# Nanobody mutations at a KTSC domain interface

The target was a KTSC domain-containing protein from Xanthobacter.

Target sequence: MNALAQPIVPAAEVSATDDVLIHVRFAPNADIFTIDRLPEGQSGKAWFEHLYANASSYYRTFANGRGFFRIPASVFATL

Starting nanobody: QVQLVETGGGLVQAGGSLRLSCAASGNISRFYDMGWYRQAPGKQRELVAAISSGGSTFYADSVQGRFTISRDNAKNAVYLQMNSLTPEDTAVYFCNADEFIYTGTGELYEYWGQGTQVTVSS

Modelled complex:
């Protein structure tokens, strides 16, 4: 019996549902056209600026003004 | 598979109007936004108009006040009403839709129609 084989990482129970995905699209004039999970009463610009200020390392861009945040749920809960 | 099918293109004289339609397979509410792009010979494809799932609209400066985008969830369609057409509006017009899938790792899919020709004669 090999007692040294102890994988400690519980990655199997960390499901894909732990991440929060926030799609963002900018119009060609750089205004926010759409943004996911927009809090009631808040502008898209304010929401994006808050997310970017606190989670910019999780932001990725696509062509044509599209991008998204992929934020671990534990990080998102602190925002 | 999602398919987007454009109709309503054709030949029209300057000052005239056309209405483009784009029918989507499945429920249109699954898309974050939909829009119309155009591409004239020798030019890059450009965004003409877009409409979000919540009804917000965007128009390129060159079409503002002449074109109107609308969305009809009951008919699974998006429309572009084009008025006061000029020869500079001559292009292939493409319907576009964005779908963001939240399950799994998260994916953004872009869907494109095959395009419809709009030709505006002098």
């Amino acid at each position: 019996m090999n007692a040294l084989a102890q994988p400690i990482v519980p990655a199997a129970e960390v499901s894909a549902t732990d991440d929060v995905l926030i799609h963002v699209r900018f119009a060609p004039n750089a205004d926010i056209f759409t943004i996911d999970r927009l809090p009631e009463g808040q502008s898209g610009k304010a929401w994006f600026e808050h997310l970017y200020a606190n989670a910019s390392s999780y932001y990725r861009t696509f062509a044509n003004g599209r991008g998204f945040f992929r934020i671990p749920a534990s990080v998102f809960a602190t925002l | 598979q999602v398919q987007l099918v454009e109709t309503g293109g054709g030949l029209v004289q300057a000052g005239g109007s056309l209405r483009l339609s784009c029918a989507a397979s499945g429920n249109i509410s699954r898309f974050y936004d939909m829009g119309w792009y155009r591409q004239a010979p020798g030019k890059q494809r450009e965004l003409v108009a877009a409409i979000s799932s919540g009804g917000s609209t965007f128009y390129a400066d060159s079409v503002q006040g002449r074109f109107t985008i609308s969305r009809d969830n009951a008919k699974n369609a998006v429309y572009l009403q084009m008025n006061s057409l000029t020869p500079e509006d001559t292009a292939v017009y493409f319907c576009n839709a964005d779908e963001f899938i939240y399950t799994g790792t998260g994916e953004l899919y872009e869907y494109w129609g095959q395009g419809t020709q709009v030709t505006v004669s002098s």

All structures and outcomes were computational predictions, and nothing was measured at the bench.

## CDR1, CDR2 and the base of CDR3

The first candidate, S52L/E110M in CDR2 and CDR3 (numbered sequentially along the chain), was expected to reduce affinity. Binder Ser52 had only grazed target Phe33 and Thr34, while binder Glu110 had formed a salt bridge with target Arg66. The mutant could not be placed reliably, so its contacts offered no explanation.

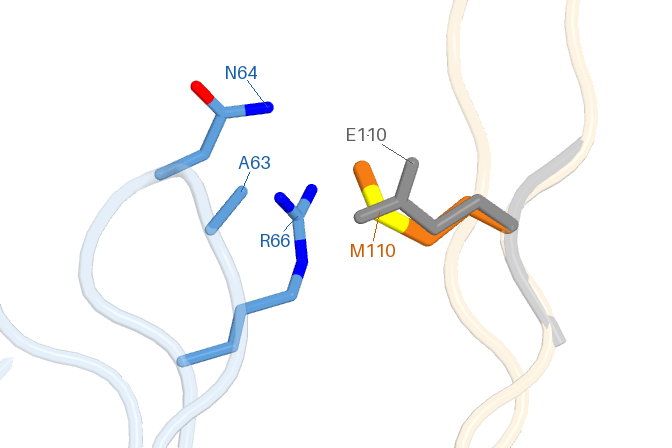
E110M overlaid on the parent pose near target Ala63, Asn64 and Arg66, with the old side chain gray, the new one orange and target residues blue. Dashes in these pictures mark polar contacts in a single prediction; only those that persist from model to model count as bonds in the text.

With Y32E/S52R, in CDR1 and CDR2, predicted affinity fell. Binder Tyr32 had rested against target Asp36 and hydrogen-bonded to it. A glutamate there might repel that aspartate, and arginine might crowd the small serine's site, but no dependable pose emerged to check either idea.

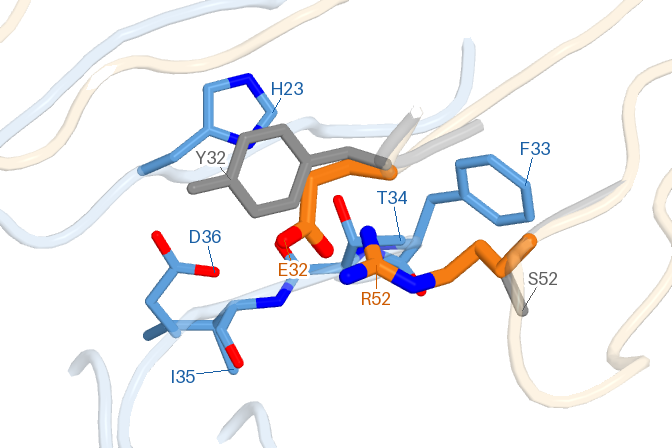
Y32E/S52R overlaid on the parent pose near target His23, Phe33, Thr34 and Asp36.

## CDR2 and the middle of CDR3

S56Y/G104N left predicted affinity about the same. In CDR2, binder Tyr56 only skimmed target Phe33 and Thr34, adding little to the serine's faint contact. In CDR3, binder Asn104 turned a marginal approach to target Arg70 into a backbone hydrogen bond, and binder Tyr32 gained contact with target Thr34. These additions brought no evident benefit, and neither mutation was kept.

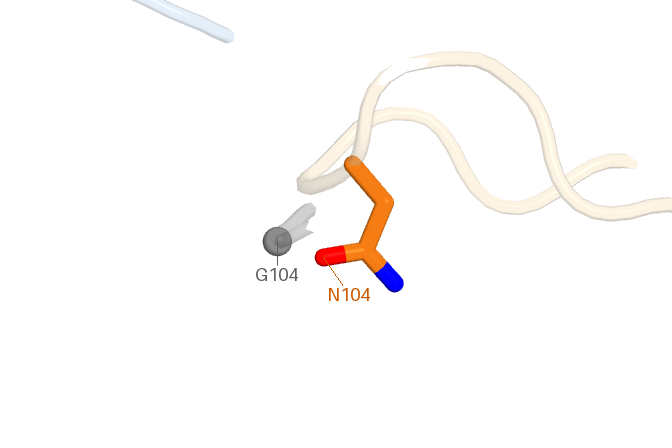
G104N with the old binder overlaid on the new pose and no target residue close enough to draw.

S56W/G106D also made no appreciable difference to predicted affinity. Binder Trp56 stayed peripheral despite its size. Where binder Gly106 had lacked a steady partner, the aspartate formed a salt bridge with target Arg70, lay against target Phe68 and made a backbone hydrogen bond to target Arg60. The pose shifted as well, so even a complementary charge pair did not ensure a net gain. The starting design remained the parent sequence.

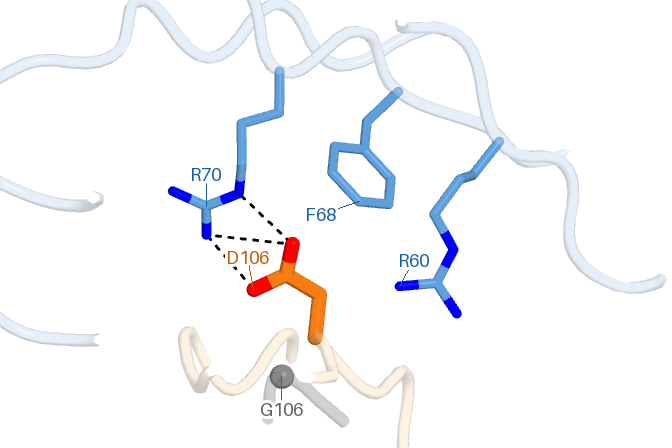
G106D near target Arg60, Phe68 and Arg70, with the old binder overlaid on the new pose.

## Around target Arg25, Phe33 and Asp36

Y32K/E110M was expected to enhance affinity and became the parent sequence. Binder Lys32 replaced the tyrosine's hydrogen bond to target Asp36 with a salt bridge and lay alongside target His23. Binder Met110 gave up the salt bridge to target Arg66, while binder Phe100 gained contact with that arginine and lost it with target Phe68. Binder Tyr102 also gained a hydrogen bond to target His23. A positive charge facing the aspartate plausibly helped, although the mutations were not tested separately.

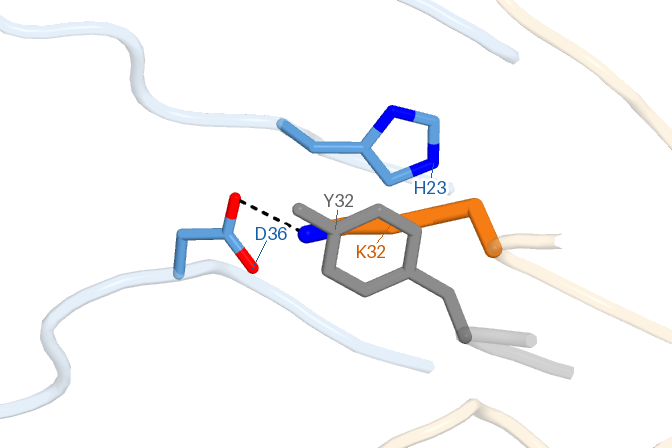
Y32K beside target His23 and Asp36.

Predicted affinity dropped for D33Y/F58D, which was discarded. In CDR1, binder Asp33 had formed a salt bridge with target Arg25, and in CDR2, binder Phe58 had covered target Ala27, Pro28 and Phe33. Putting a carboxylate on that nonpolar patch was a likely cost, but without a trustworthy pose neither mutation could be singled out.

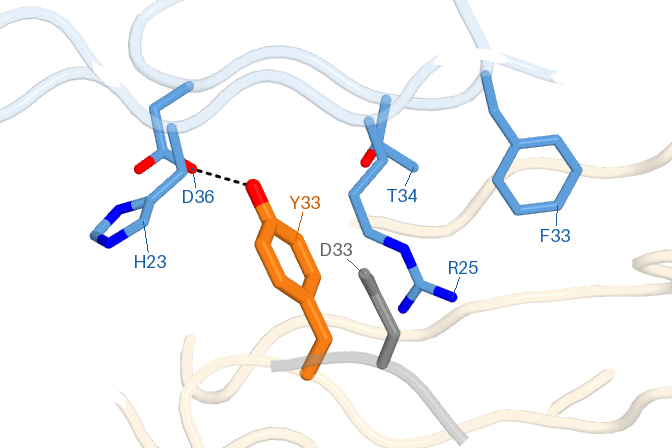
D33Y near target His23, Arg25, Phe33, Thr34 and Asp36.

The CDR3 candidate D98E/E107L held predicted affinity roughly level and was not adopted. Binder Glu98 preserved the aspartate's salt bridges to target Arg25 and Arg66, suggesting that either acid could reach them. Binder Leu107, like the glutamate before it, hardly met target Phe62.

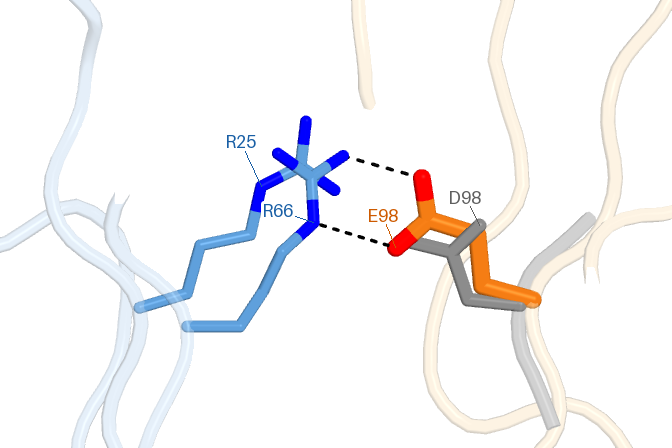
D98E beside target Arg25 and Arg66.

Predicted affinity rose with F58Y/T105S, and both mutations entered the parent sequence. Binder Tyr58 kept an aromatic ring over target Ala27, Pro28 and Phe33. In CDR3, binder Ser105 brushed target Arg60 and Phe68 as lightly as threonine had. The contacts were essentially unchanged and did not explain the gain.

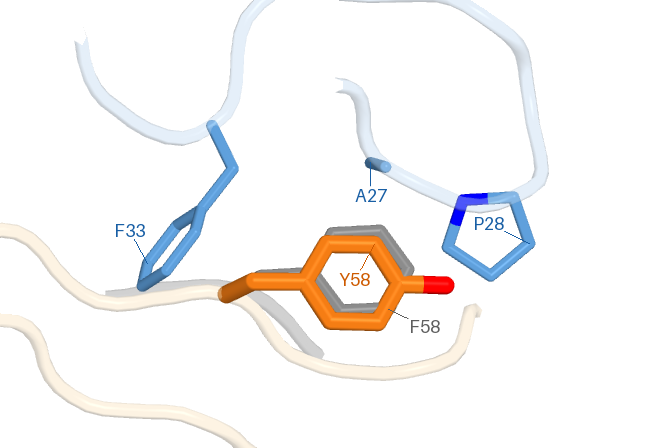
F58Y beside target Ala27, Pro28 and Phe33.

D33Y/E107V was expected to enhance affinity greatly and was carried forward. Binder Asp33 had held a salt bridge to target Arg25 and a hydrogen bond to target His23; the tyrosine instead lay against target Arg25 and Arg66. Binder Val107 stayed at the fringe of target Phe62. Elsewhere, binder Ser56 gained a hydrogen bond to target Thr34, binder Tyr102 settled against target His23, and binder Asp98 lost its bridge to target Arg25.

Aromatic rings can pair well with arginine's flat, charged end, which may have outweighed the lost salt bridges, though the valine's share was unknown. The result also suggested that F58D had been the liability in the earlier D33Y candidate.

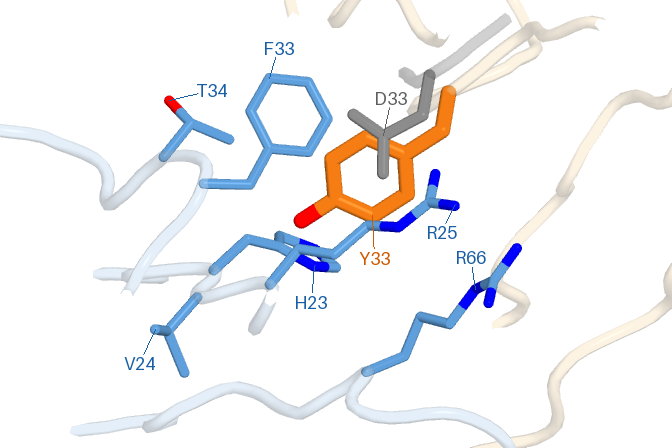
D33Y among target His23, Arg25, Phe33 and Arg66.

Y33S/Y58V sharply lowered predicted affinity. Binder Ser33 hydrogen-bonded to target Arg25 but lost the ring's contact with the arginines. Binder Val58 reached target Phe33 without covering target Ala27 or Pro28. The salt bridge from binder Asp98 to target Arg25 returned, yet apparently could not make up for the missing aromatic surface. The parent sequence stood.

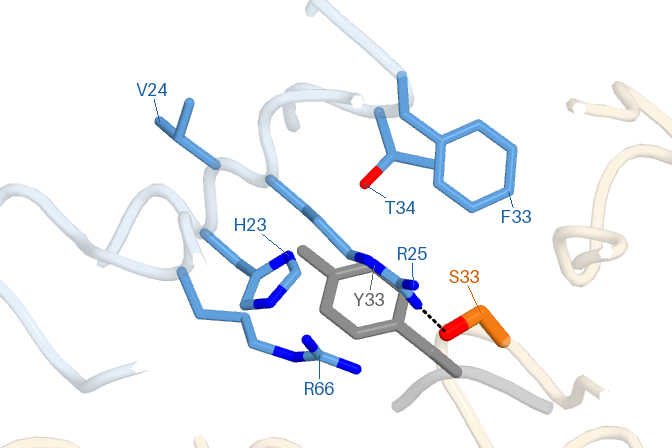
Y33S among target His23, Arg25, Phe33 and Arg66.

For K32Y/V107E, which restored two starting residues, predicted affinity fell steeply, and neither reversion was kept. Binder Tyr32 still touched target His23 but offered target Asp36 a hydrogen bond in place of a salt bridge. Binder Glu107 remained marginal to target Phe62. Losing the charge pair was the most visible explanation, though a cost from the returning glutamate could not be excluded.

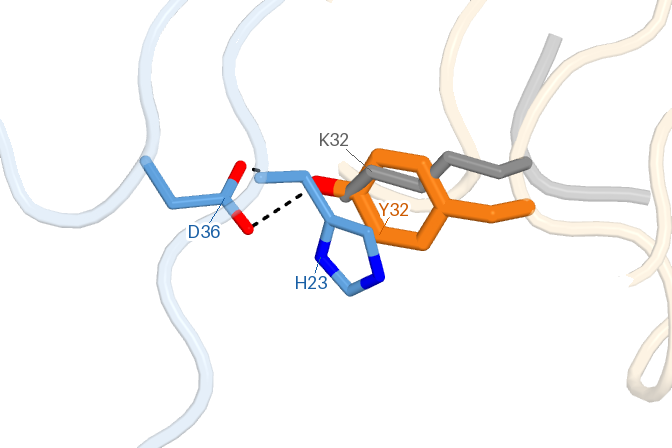
K32Y beside target His23 and Asp36.

The CDR2 pair S52P/Y58M was expected to reduce affinity substantially and was set aside. Binder Met58 retained target Ala27 and Phe33 but lost target Pro28, consistent with proline's liking for an aromatic face. Binder Pro52 made little contact, and binder Ser56 lost its hydrogen bond to target Thr34, perhaps because the new proline altered the loop.

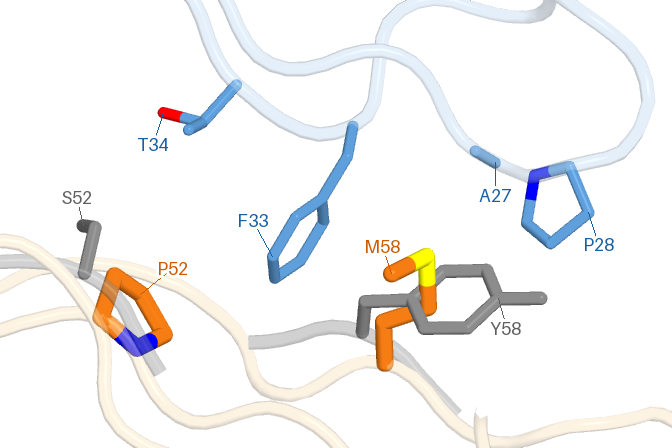
S52P/Y58M near target Ala27, Pro28, Phe33 and Thr34.

## CDR3 and CDR2 along the target's strands

Y102T/S105N reduced predicted affinity, leaving the parent sequence in place. Binder Thr102 kept the tyrosine's contacts with target Leu21 and Phe68 and its backbone hydrogen bond to target Arg70. It lost both the packing and the hydrogen bond with target His23, probably for lack of reach. Binder Asn105 was peripheral, as the serine had been, but may also have contributed.

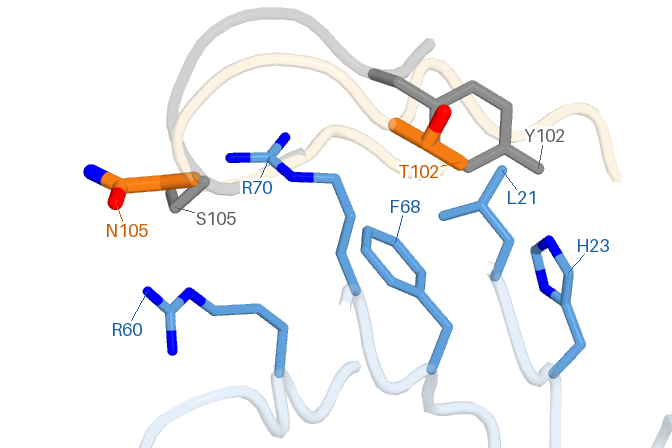
Y102T/S105N near target Leu21, His23, Arg60, Phe68 and Arg70.

Predicted affinity declined with D98E/F100W, which was not retained. Binder Glu98 bridged to target Arg25 as well as Arg66, and binder Trp100 met the same residues as the phenylalanine: target His23, Phe62, Arg66 and Phe68. However, binder Tyr33 traded target Arg66 for target His23 and Phe33, and binder Tyr102 no longer rested on that histidine. The larger side chains may have disturbed well-placed neighbors.

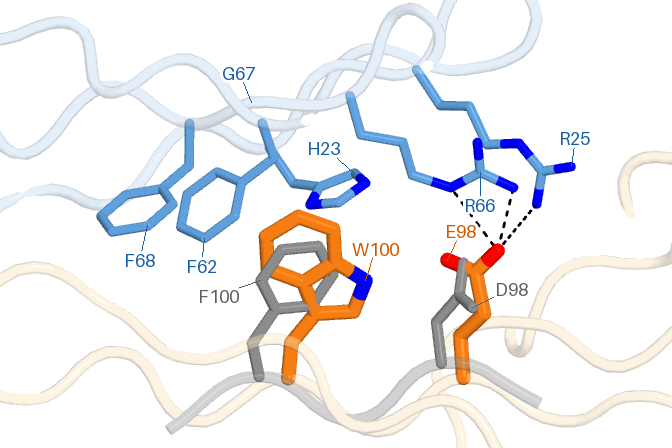
D98E/F100W near target His23, Arg25, Phe62, Arg66 and Phe68.

T57M/Y102V brought a large fall in predicted affinity and was dropped. In CDR2, binder position 57 only grazed target Phe33 with either side chain. Binder Val102 kept the contacts with target Leu21, Phe68 and Arg70 but, like threonine, lost target His23. The repeated pattern pointed toward the tyrosine's ring and hydroxyl, although neither candidate isolated them.

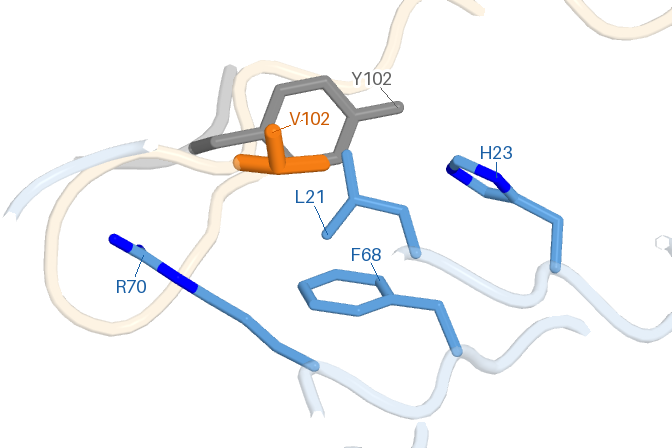
Y102V near target Leu21, His23, Phe68 and Arg70.

I51V/G106N was expected to reduce affinity, so the parent sequence stayed. In CDR2, binder Val51 made as little contact with target Phe33 as isoleucine had. Binder Asn106, unlike the loosely engaged glycine, pressed against target Phe68 and hydrogen-bonded to target Arg70. Meanwhile, binder Phe100 lost that phenylalanine and binder Gly104 lost its backbone hydrogen bond to that arginine, suggesting that the new contacts displaced existing ones.

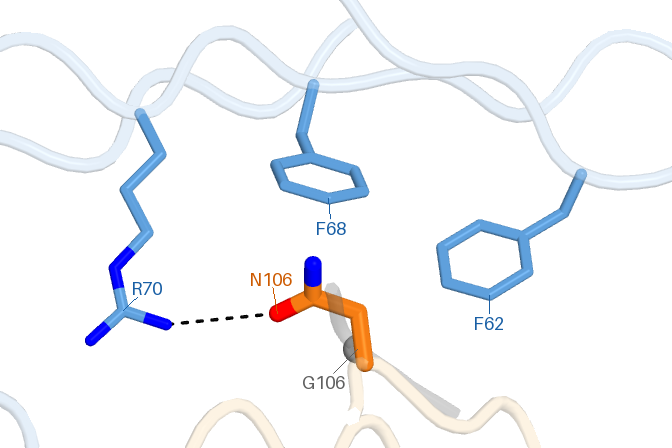
G106N near target Phe62, Phe68 and Arg70, with the old binder overlaid on the new pose.

With F100L/L108R, predicted affinity fell markedly, and the candidate was rejected. Binder Phe100 had spanned target His23, Phe62, Arg66 and Phe68, while binder Leu108 had leaned on target Phe62 and Arg66. Removing a ring and placing a positive charge near an arginine could both have been costly, but the pose was too uncertain to show new contacts.

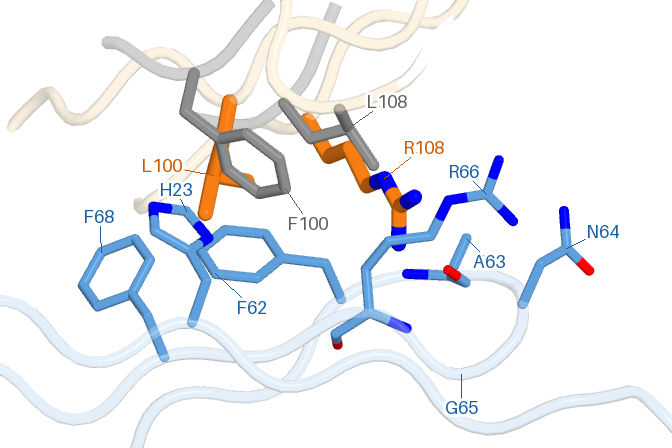
F100L/L108R overlaid on the parent pose near target His23, Phe62, Arg66 and Phe68.

## The whole interface

The best design was the D33Y/E107V candidate, which carried Y32K/D33Y/F58Y/T105S/E107V/E110M relative to the start. Its interface was modelled with confidence, and its predicted affinity was far above the starting design's.

Final nanobody: QVQLVETGGGLVQAGGSLRLSCAASGNISRFKYMGWYRQAPGKQRELVAAISSGGSTYYADSVQGRFTISRDNAKNAVYLQMNSLTPEDTAVYFCNADEFIYTGSGVLYMYWGQGTQVTVSS

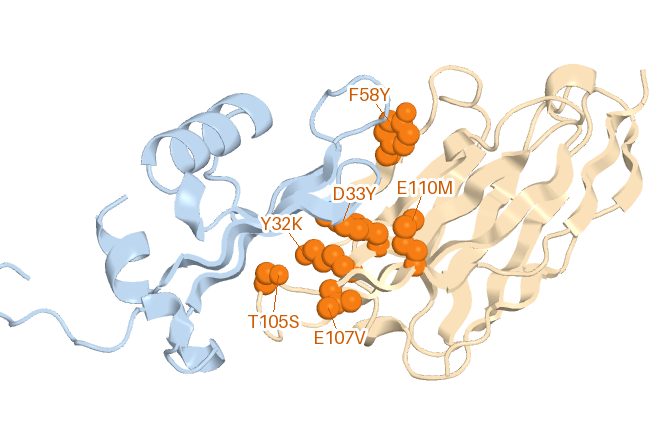
The final complex, with the target pale blue, the binder pale orange and side chains that differ from the start shown as orange spheres.

Because mutations came in pairs, preferences at single positions remained inferences. In the binder's CDR1, the predictions favored lysine at 32 opposite target Asp36 and tyrosine at 33 against target Arg25 and Arg66. In CDR2, they favored an aromatic ring at 58 over target Ala27, Pro28 and Phe33. In CDR3, they favored phenylalanine at 100 and a nonpolar residue at 108 around target Phe62 and Arg66, with tyrosine at 102 reaching target His23. Binder Tyr37 and Asp98 supplied polar partners at the target's arginines, binder Leu47 and Ala50 added nonpolar contact, and binder Ser56 and Gly104 added hydrogen bonds.

The predictions disfavored candidates with an acid at binder position 32 or 58, a small replacement for the rings at 33, 58 or 102, proline at 52 or arginine at 108. Extra bulk at binder positions 56, 100, 104 and 106 brought no predicted benefit. Overall, they favored aromatic coverage of the target's arginines, histidine and nonpolar patches, with a positive charge facing target Asp36.